The target is Cas2 from Campylobacter hyointestinalis, a CRISPR-associated endonuclease from a family that helps bacteria capture fragments of invading DNA.

Target sequence: MRVMVMFDIPVKTKDQIKRVTNFRSQLIKRGYFMMQFSVYMRVVRGMTSARAHIERLKGILPPEGNIRLLSQKGSLIT

The starting design is a 76-residue minibinder with two strands and two helices: GFIFVIVIDEENGGVVLELVEDDDDDDDDERRKRFLRIAIRVIREQLEAAPETDPRAYRALRRVLDVLERMLAEAQ

Modelled complex:
């Protein structure tokens, strides 16, 4: 199972730039590797581990963002 | 700004997308469509890079690609 993280976070201010830079650093520290600019991926064992990684991402997000969970059928959850 | 999280499940072939949205009303629709196009390109490249080496991963990647293409079509 793989978890791919892609992001587009505003970098208008020095604080926003710092937060995005920290977010990228945290992804790398947690075992993600950069596939291309703003696209990171990690191999995980299963859905429980994937959800745990998603919850950790919520804790390192810039304060301007939220996370929504999509269903396993690929539908958007609103 | 937002964060896209895609889960590629080789066992079940399911996709779980996480979307992070700002509370601000800005260009979220256009940014989301742009990221869907990037994700589609990345998944297509993954399919082309190793189609024979892992048939279960190939099948899961195809399912992810189908979901992403459908999401993009519905966003337009």
């Amino acid at each position: 199972m793989r978890v791919m993280v892609m992001f587009d976070i505003p970098v208008k201010t020095k604080d926003q730039i710092k937060r995005v830079t920290n977010f990228r650093s945290q992804l790398i520290k947690r075992g993600y590797f950069m596939m291309q600019f703003s696209v990171y991926m990690r191999v995980v064992r299963g859905m429980t581990s994937a959800r745990a990684h998603i919850e950790r991402l919520k804790g390192i997000l810039p304060p301007e963002g939220n996370i929504r969970l999509l269903s396993q059928k690929g539908s958007l959850i609103t | 700004g937002f964060i896209f999280v895609i889960v590629i499940d080789e066992e079940n072939g399911g996709v779980v997308l996480e979307l992070v949205e700002d509370d601000d009303d800005d260009d979220d629709d256009e940014r989301r469509k742009r990221f869907l196009r990037i994700a589609i390109r990345v998944i297509r490249e993954q399919l082309e890079a190793a189609p024979e080496t892992d048939p279960r991963a190939y099948r899961a990647l195809r399912r992810v690609l189908d979901v992403l293409e459908r999401m993009l079509a519905e966003a337009q």

The site centers on the target's first strand, M1 to D8, with neighboring helices and the stretch around N66 to L76. The binder's first strand pairs with that target strand, while its second strand and helices lie alongside. Every structure and binding effect here is computed, not measured. Each round mutates the working design, the best so far, and is judged against it.

## Round 1: positions 17, 35 and 38

The mutations are L to F at position 17, F to L at 35 and I to K at 38. Binder L17 grazes target L70, F35 rests on target M6, F7 and D8, and I38 on target M6.

The thing to know about this trio is that it greatly weakens the predicted interaction. No reliable pose emerges. Shrinking one side chain beside target M6 and charging another may spoil a nonpolar patch.

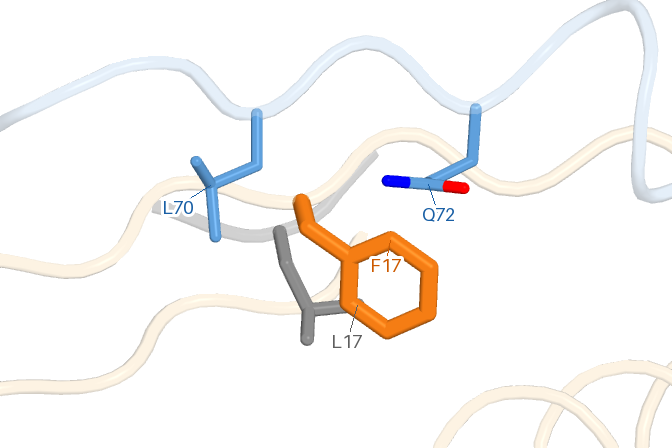
L to F at position 17 near target L70 and Q72, with the old side chain gray, the new one orange and target residues blue. The close-ups each come from a single predicted structure, whose polar contacts are dashed; the text counts only contacts that most of the models share.

## Round 2: positions 4 and 14

Next come F to L at position 4 and G to T at 14. Binder F4 hydrogen-bonds through its backbone to target M6 and packs against it; G14 has no stable contact.

Per the model, the pair enhances recognition of the target, and it becomes the working design. Binder L4 keeps only the backbone bond, and T14 stays unengaged. Binder V5 trades target I54 for L57 and V7 gains target V3 and I54, although E10 and V42 each lose a contact. The strand may sit better, but neither mutation can take sole credit.

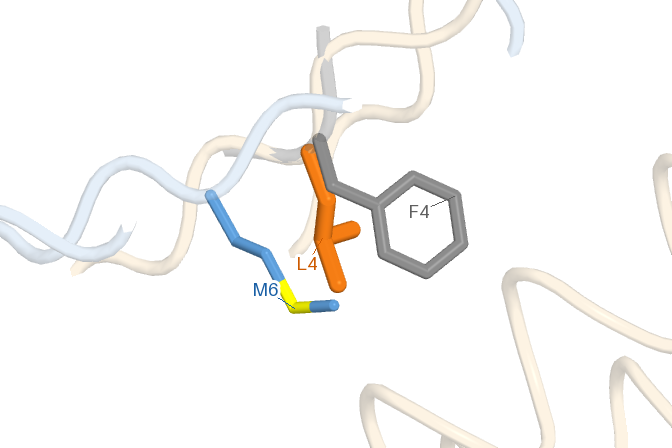
F to L at position 4 beside target M6.

## Round 3: positions 6, 17 and 39

This round makes I to F at position 6, L to Y at 17 and A to R at 39. Binder I6 pairs with and packs on target M4, L17 has a backbone bond to target Q72, and A39 touches target M6.

The mutant should bind far less avidly than the working design. The model cannot place it convincingly. All three side chains grow, so crowding is plausible.

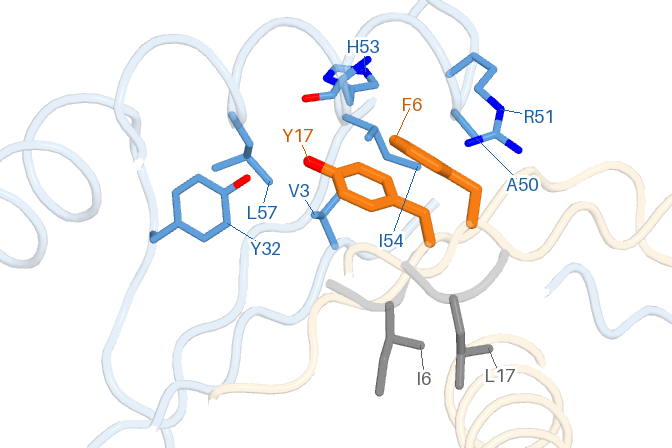
I to F at position 6 and L to Y at 17, overlaid on the earlier pose, with target residues including V3, A50, I54 and L57.

## Round 4: positions 17 and 28

L to F at position 17 returns, with D to R at 28. Binder L17 holds its backbone bond to target Q72; D28 has no lasting contact.

Against the target, this makes for a worse predicted binder. Neither new residue engages, and the Q72 bond disappears, though binder V5 gains target V5. A ring at 17 may disturb strand pairing, consistent with rounds 1 and 3, but the charge reversal could also matter.

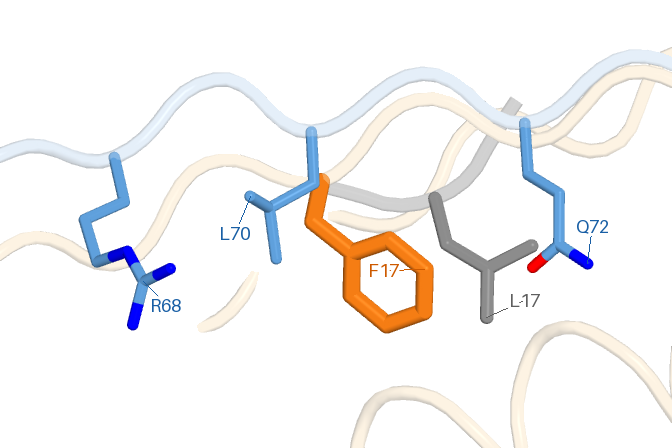
L to F at position 17 near target R68, L70 and Q72.

## Round 5: positions 5 and 22

Here we have V to I at position 5 and D to V at 22. Binder V5 packs on target L57, while D22 only brushes target E64 and N66.

The predicted call is enhanced binding, and both mutations carry forward. The pose shifts: binder I5 reaches target I54 as well as L57, and V22 meets target I9. Binder E18 gains target K58, and V42 replaces I38 against target M6. Both new side chains suit strands and probably cover more nonpolar surface.

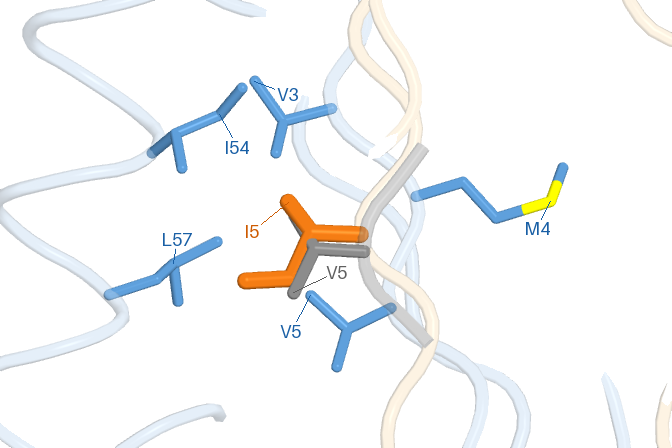
V to I at position 5 among target V3, M4, V5, I54 and L57.

## Round 6: positions 23 and 35

The mutations are D to S at position 23 and F to K at 35. Binder D23 skims target E64 and N66; F35 lies on target M6, F7 and D8.

What matters here is a sharply weaker predicted interaction. In a shifted pose, binder S23 gains a backbone bond to target N66, but K35 holds nothing steadily and I5 loses target I54. Losing the ring's packing seems the likelier cause, and no salt bridge to target D8 replaces it.

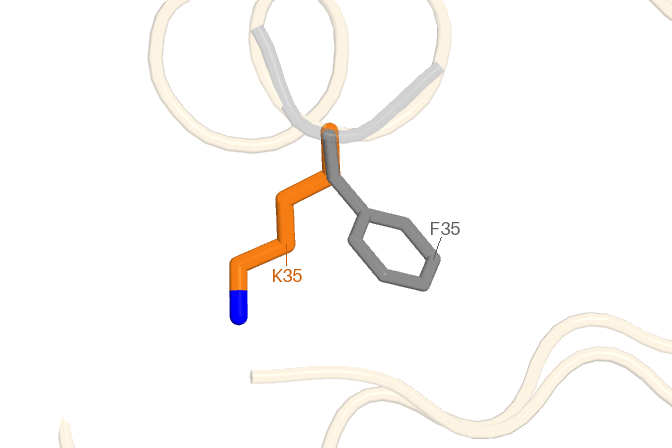
F to K at position 35, with the old binder laid onto the new pose and no target residue close enough to draw.

## Round 7: positions 15, 26 and 74

This set is V to A at position 15, D to E at 26 and E to Q at 74. Binder V15 has a backbone bond to target L76, D26 a salt bridge to target K12, and E74 no regular partner.

Per the model, recognition stays about the same, so the working design stands. Binder E26 keeps the bridge, as suits a retained negative charge, and Q74 remains free. Binder A15 loses its bond, which seems dispensable or offset by repacking around target M4 and M6.

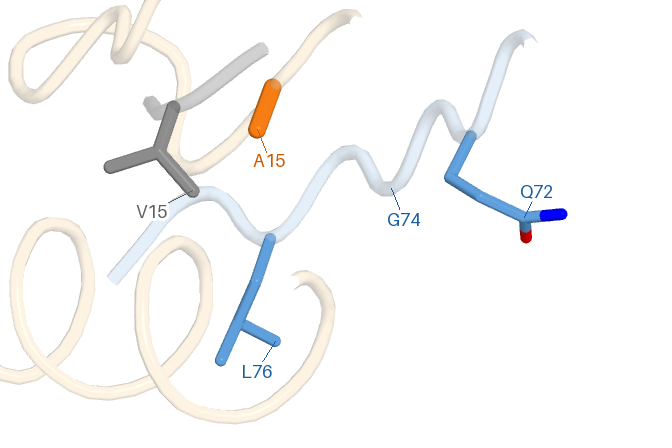
V to A at position 15 near target Q72, G74 and L76.

## Round 8: positions 5 and 8

Now come I to T at position 5 and I to P at 8. Binder I5 packs on target I54 and L57, and I8 pairs by backbone with target R2.

This mutant should bind much less avidly, and it has no dependable pose. Threonine brings a hydroxyl to a greasy surface, and proline lacks the backbone NH used in strand pairing. Either could be responsible.

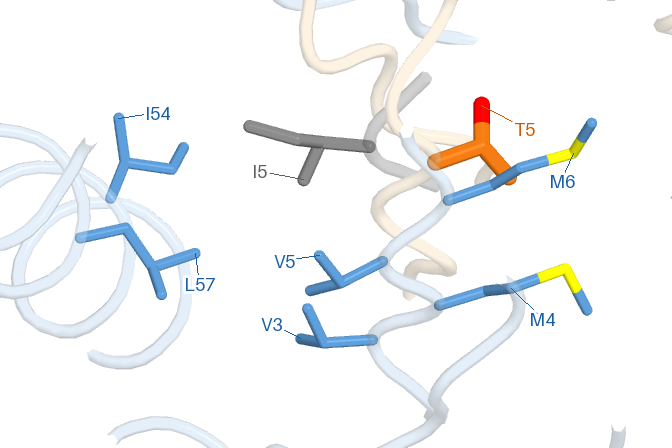
I to T at position 5 near target V3 to M6, I54 and L57.

## Round 9: positions 32 and 35

The pair is R to M at position 32 and F to Y at 35. Binder R32 now has no steady partner; F35 covers target M6, F7 and D8.

The result is a far worse predicted binder. Binder M32 grazes target L70, and Y35 retains only target D8. New backbone bonds from the second strand to target L70, Q72 and G74 do not compensate. The added hydroxyl may displace the ring.

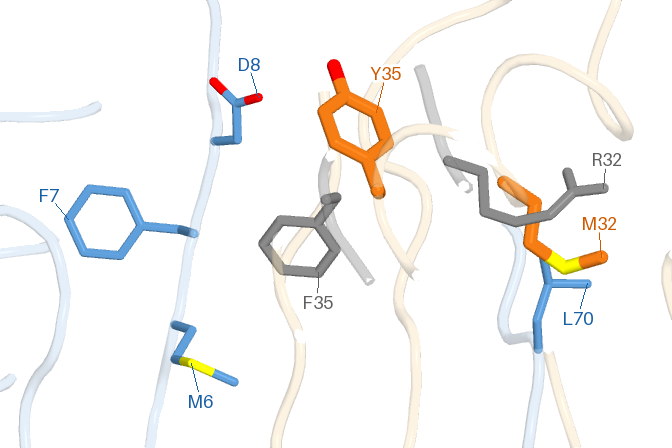
F to Y at position 35 and R to M at 32, with target M6, F7, D8 and L70.

## Round 10: positions 12 and 45

Next are N to Q at position 12 and E to K at 45. Binder N12 has no stable contact, and E45 just reaches target Q36.

The predicted call is essentially no effect, and neither is kept. Neither new residue holds the target, suggesting both positions are peripheral.

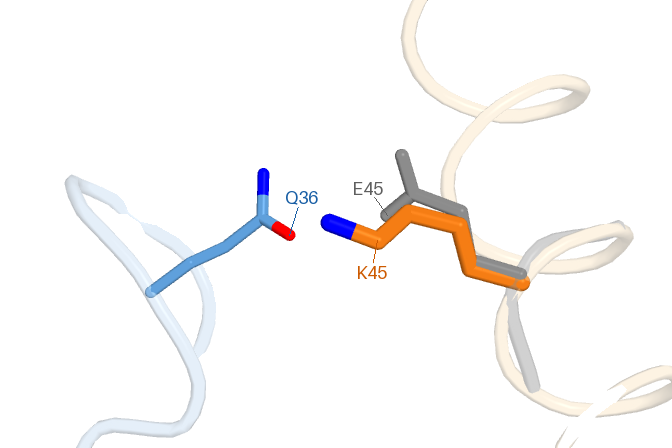
E to K at position 45 near target Q36.

## Round 11: positions 9, 31 and 59

The mutations are D to L at position 9, R to K at 31 and R to Q at 59. Binder D9 packs on target M1, R31 brushes target P10, and R59 is unengaged.

Together they greatly weaken the predicted interaction, leaving no trustworthy pose. These modest contacts do not explain so large a loss.

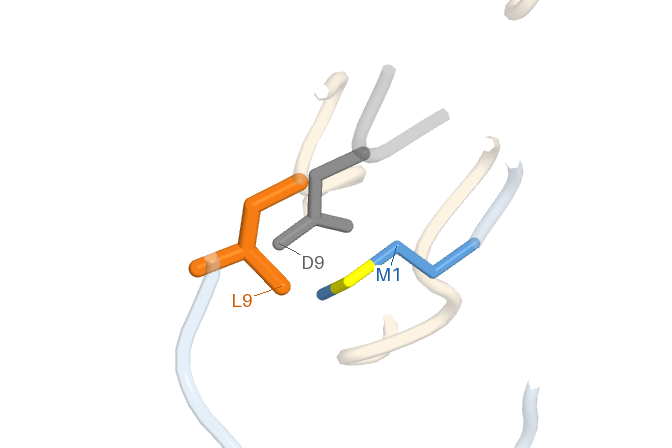
D to L at position 9 beside target M1, overlaid on the earlier pose.

## Round 12: positions 35 and 39

F to Y at position 35 now comes with A to L at 39. Binder F35 contacts target M6, F7 and D8, and A39 also touches M6.

Per the model, recognition is severely impaired. Binder Y35 packs on target M6 and D8 and hydrogen-bonds to D8, while L39 keeps M6. But the pose moves, and binder I5, I6 and V7 lose packing on target L57, M4 and V3, respectively, despite gains elsewhere. Extra bulk may unseat the first strand.

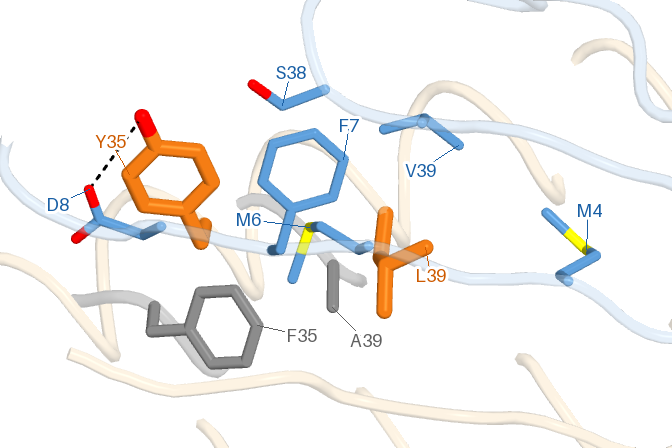
F to Y at position 35 and A to L at 39, with target M4, M6, F7, D8, S38 and V39.

## Round 13: positions 8, 35 and 70

This round combines I to Y at position 8, F to Y at 35 and R to S at 70. Binder I8 pairs with target R2, F35 sits on target M6, F7 and D8, and R70 is free.

The mutant should bind far less avidly, with no credible pose. Tyrosine at 35 is again a suspect, though bulk at 8 may contribute.

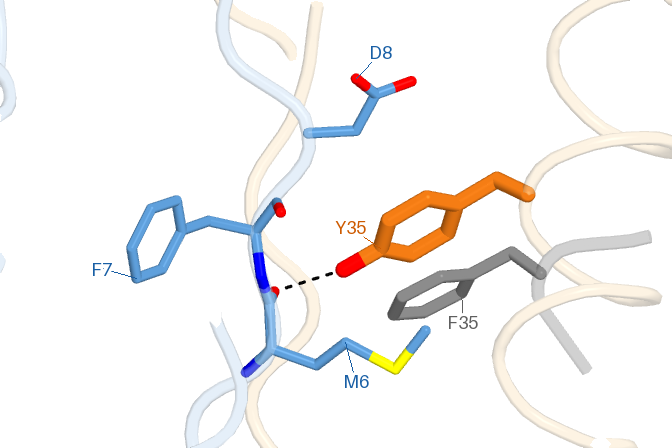
F to Y at position 35 beside target M6, F7 and D8.

## Round 14: positions 3, 23 and 42

The mutations are I to V at position 3, D to M at 23 and V to L at 42. Binder I3 packs on target F7, I9, F23 and L61; D23 skims target E64 and N66; V42 touches target M6 and V39.

This makes for a better predicted binder and the new working design. Binder V3 keeps target F7 and L61, and L42 keeps target V39. Binder M23 spreads across target I9, Q16, V20, P62 and E64, with a backbone bond to E64. Binder L19 gains target L70 and V22 gains target L61, while Q46 loses target M35. Replacing an acid near target E64 with a flexible nonpolar chain plausibly helps, though it is not tested alone.

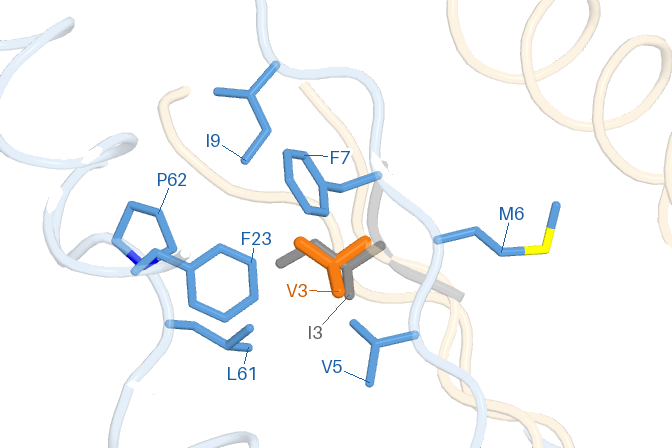
I to V at position 3 with target residues including F7, I9, F23 and L61.

## Round 15: positions 6, 13 and 22

Here are I to V at position 6, G to V at 13 and V to E at 22. Binder I6 pairs with and packs on target M4, G13 grazes target G74 to I77, and V22 contacts target I9 and L61.

The predicted call is greatly reduced binding, without a convincing pose. Glutamate puts a charge against nonpolar residues, valine at 13 may strain the chain, and position 6 may lose packing.

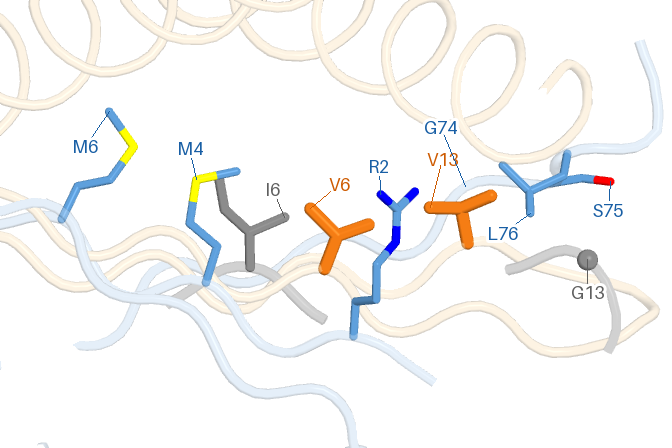
I to V at position 6 and G to V at 13, overlaid on the earlier pose, with target R2, M4, M6 and G74 to L76.

## Round 16: positions 4 and 34

The mutations are L to Y at position 4 and R to P at 34. Binder L4 has a backbone bond to target M6, and R34 a salt bridge to target D8.

The predicted interaction weakens drastically, and no pose is reliable. Proline removes the charge and may break the helix, while tyrosine restores a ring like the one shed in round 2.

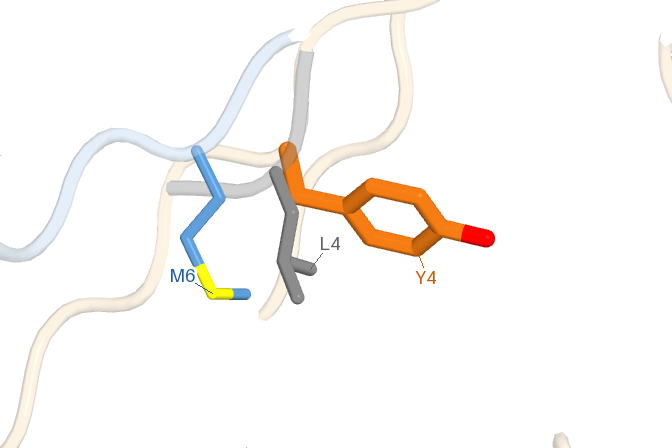
L to Y at position 4 beside target M6.

## What the target wants

The best design comes from round 14, carries the mutations of rounds 2, 5 and 14, and is predicted to bind far better than the start, with a confidently modelled interface.

Final sequence: GFVLIIVIDEENGTVVLELVEVMDDDDDDERRKRFLRIAIRLIREQLEAAPETDPRAYRALRRVLDVLERMLAEAQ

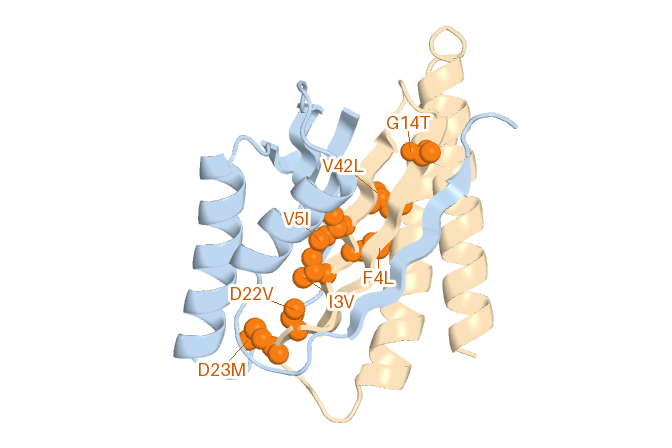
The final complex, with the target pale blue, the binder pale orange and the side chains that differ from the start as orange spheres.

The predictions favor a binder paired along both strands: positions 2, 4, 6 and 8 with target D8, M6, M4 and R2, and positions 15 to 23 along target G74 to E64. They favor aliphatic side chains at binder 3, 5 and 7, facing target F7, I54, L57 and L61, and valine and methionine at 22 and 23 near target I9. The best design keeps leucine at 4 and 17, isoleucine at 6 and 8, and phenylalanine at 35 with a small alanine at 39 over target M6. Its charges meet complementary partners: binder R34 with target D8, E10 with target R2, and E18 with target R51 and K58.

The predictions argue against replacing binder F35, even with tyrosine, and against rings at 17, bulk at 39, polar groups at 5 or 22, and proline in the paired strand or first helix. Because mutations always come in groups, each preference remains an inference.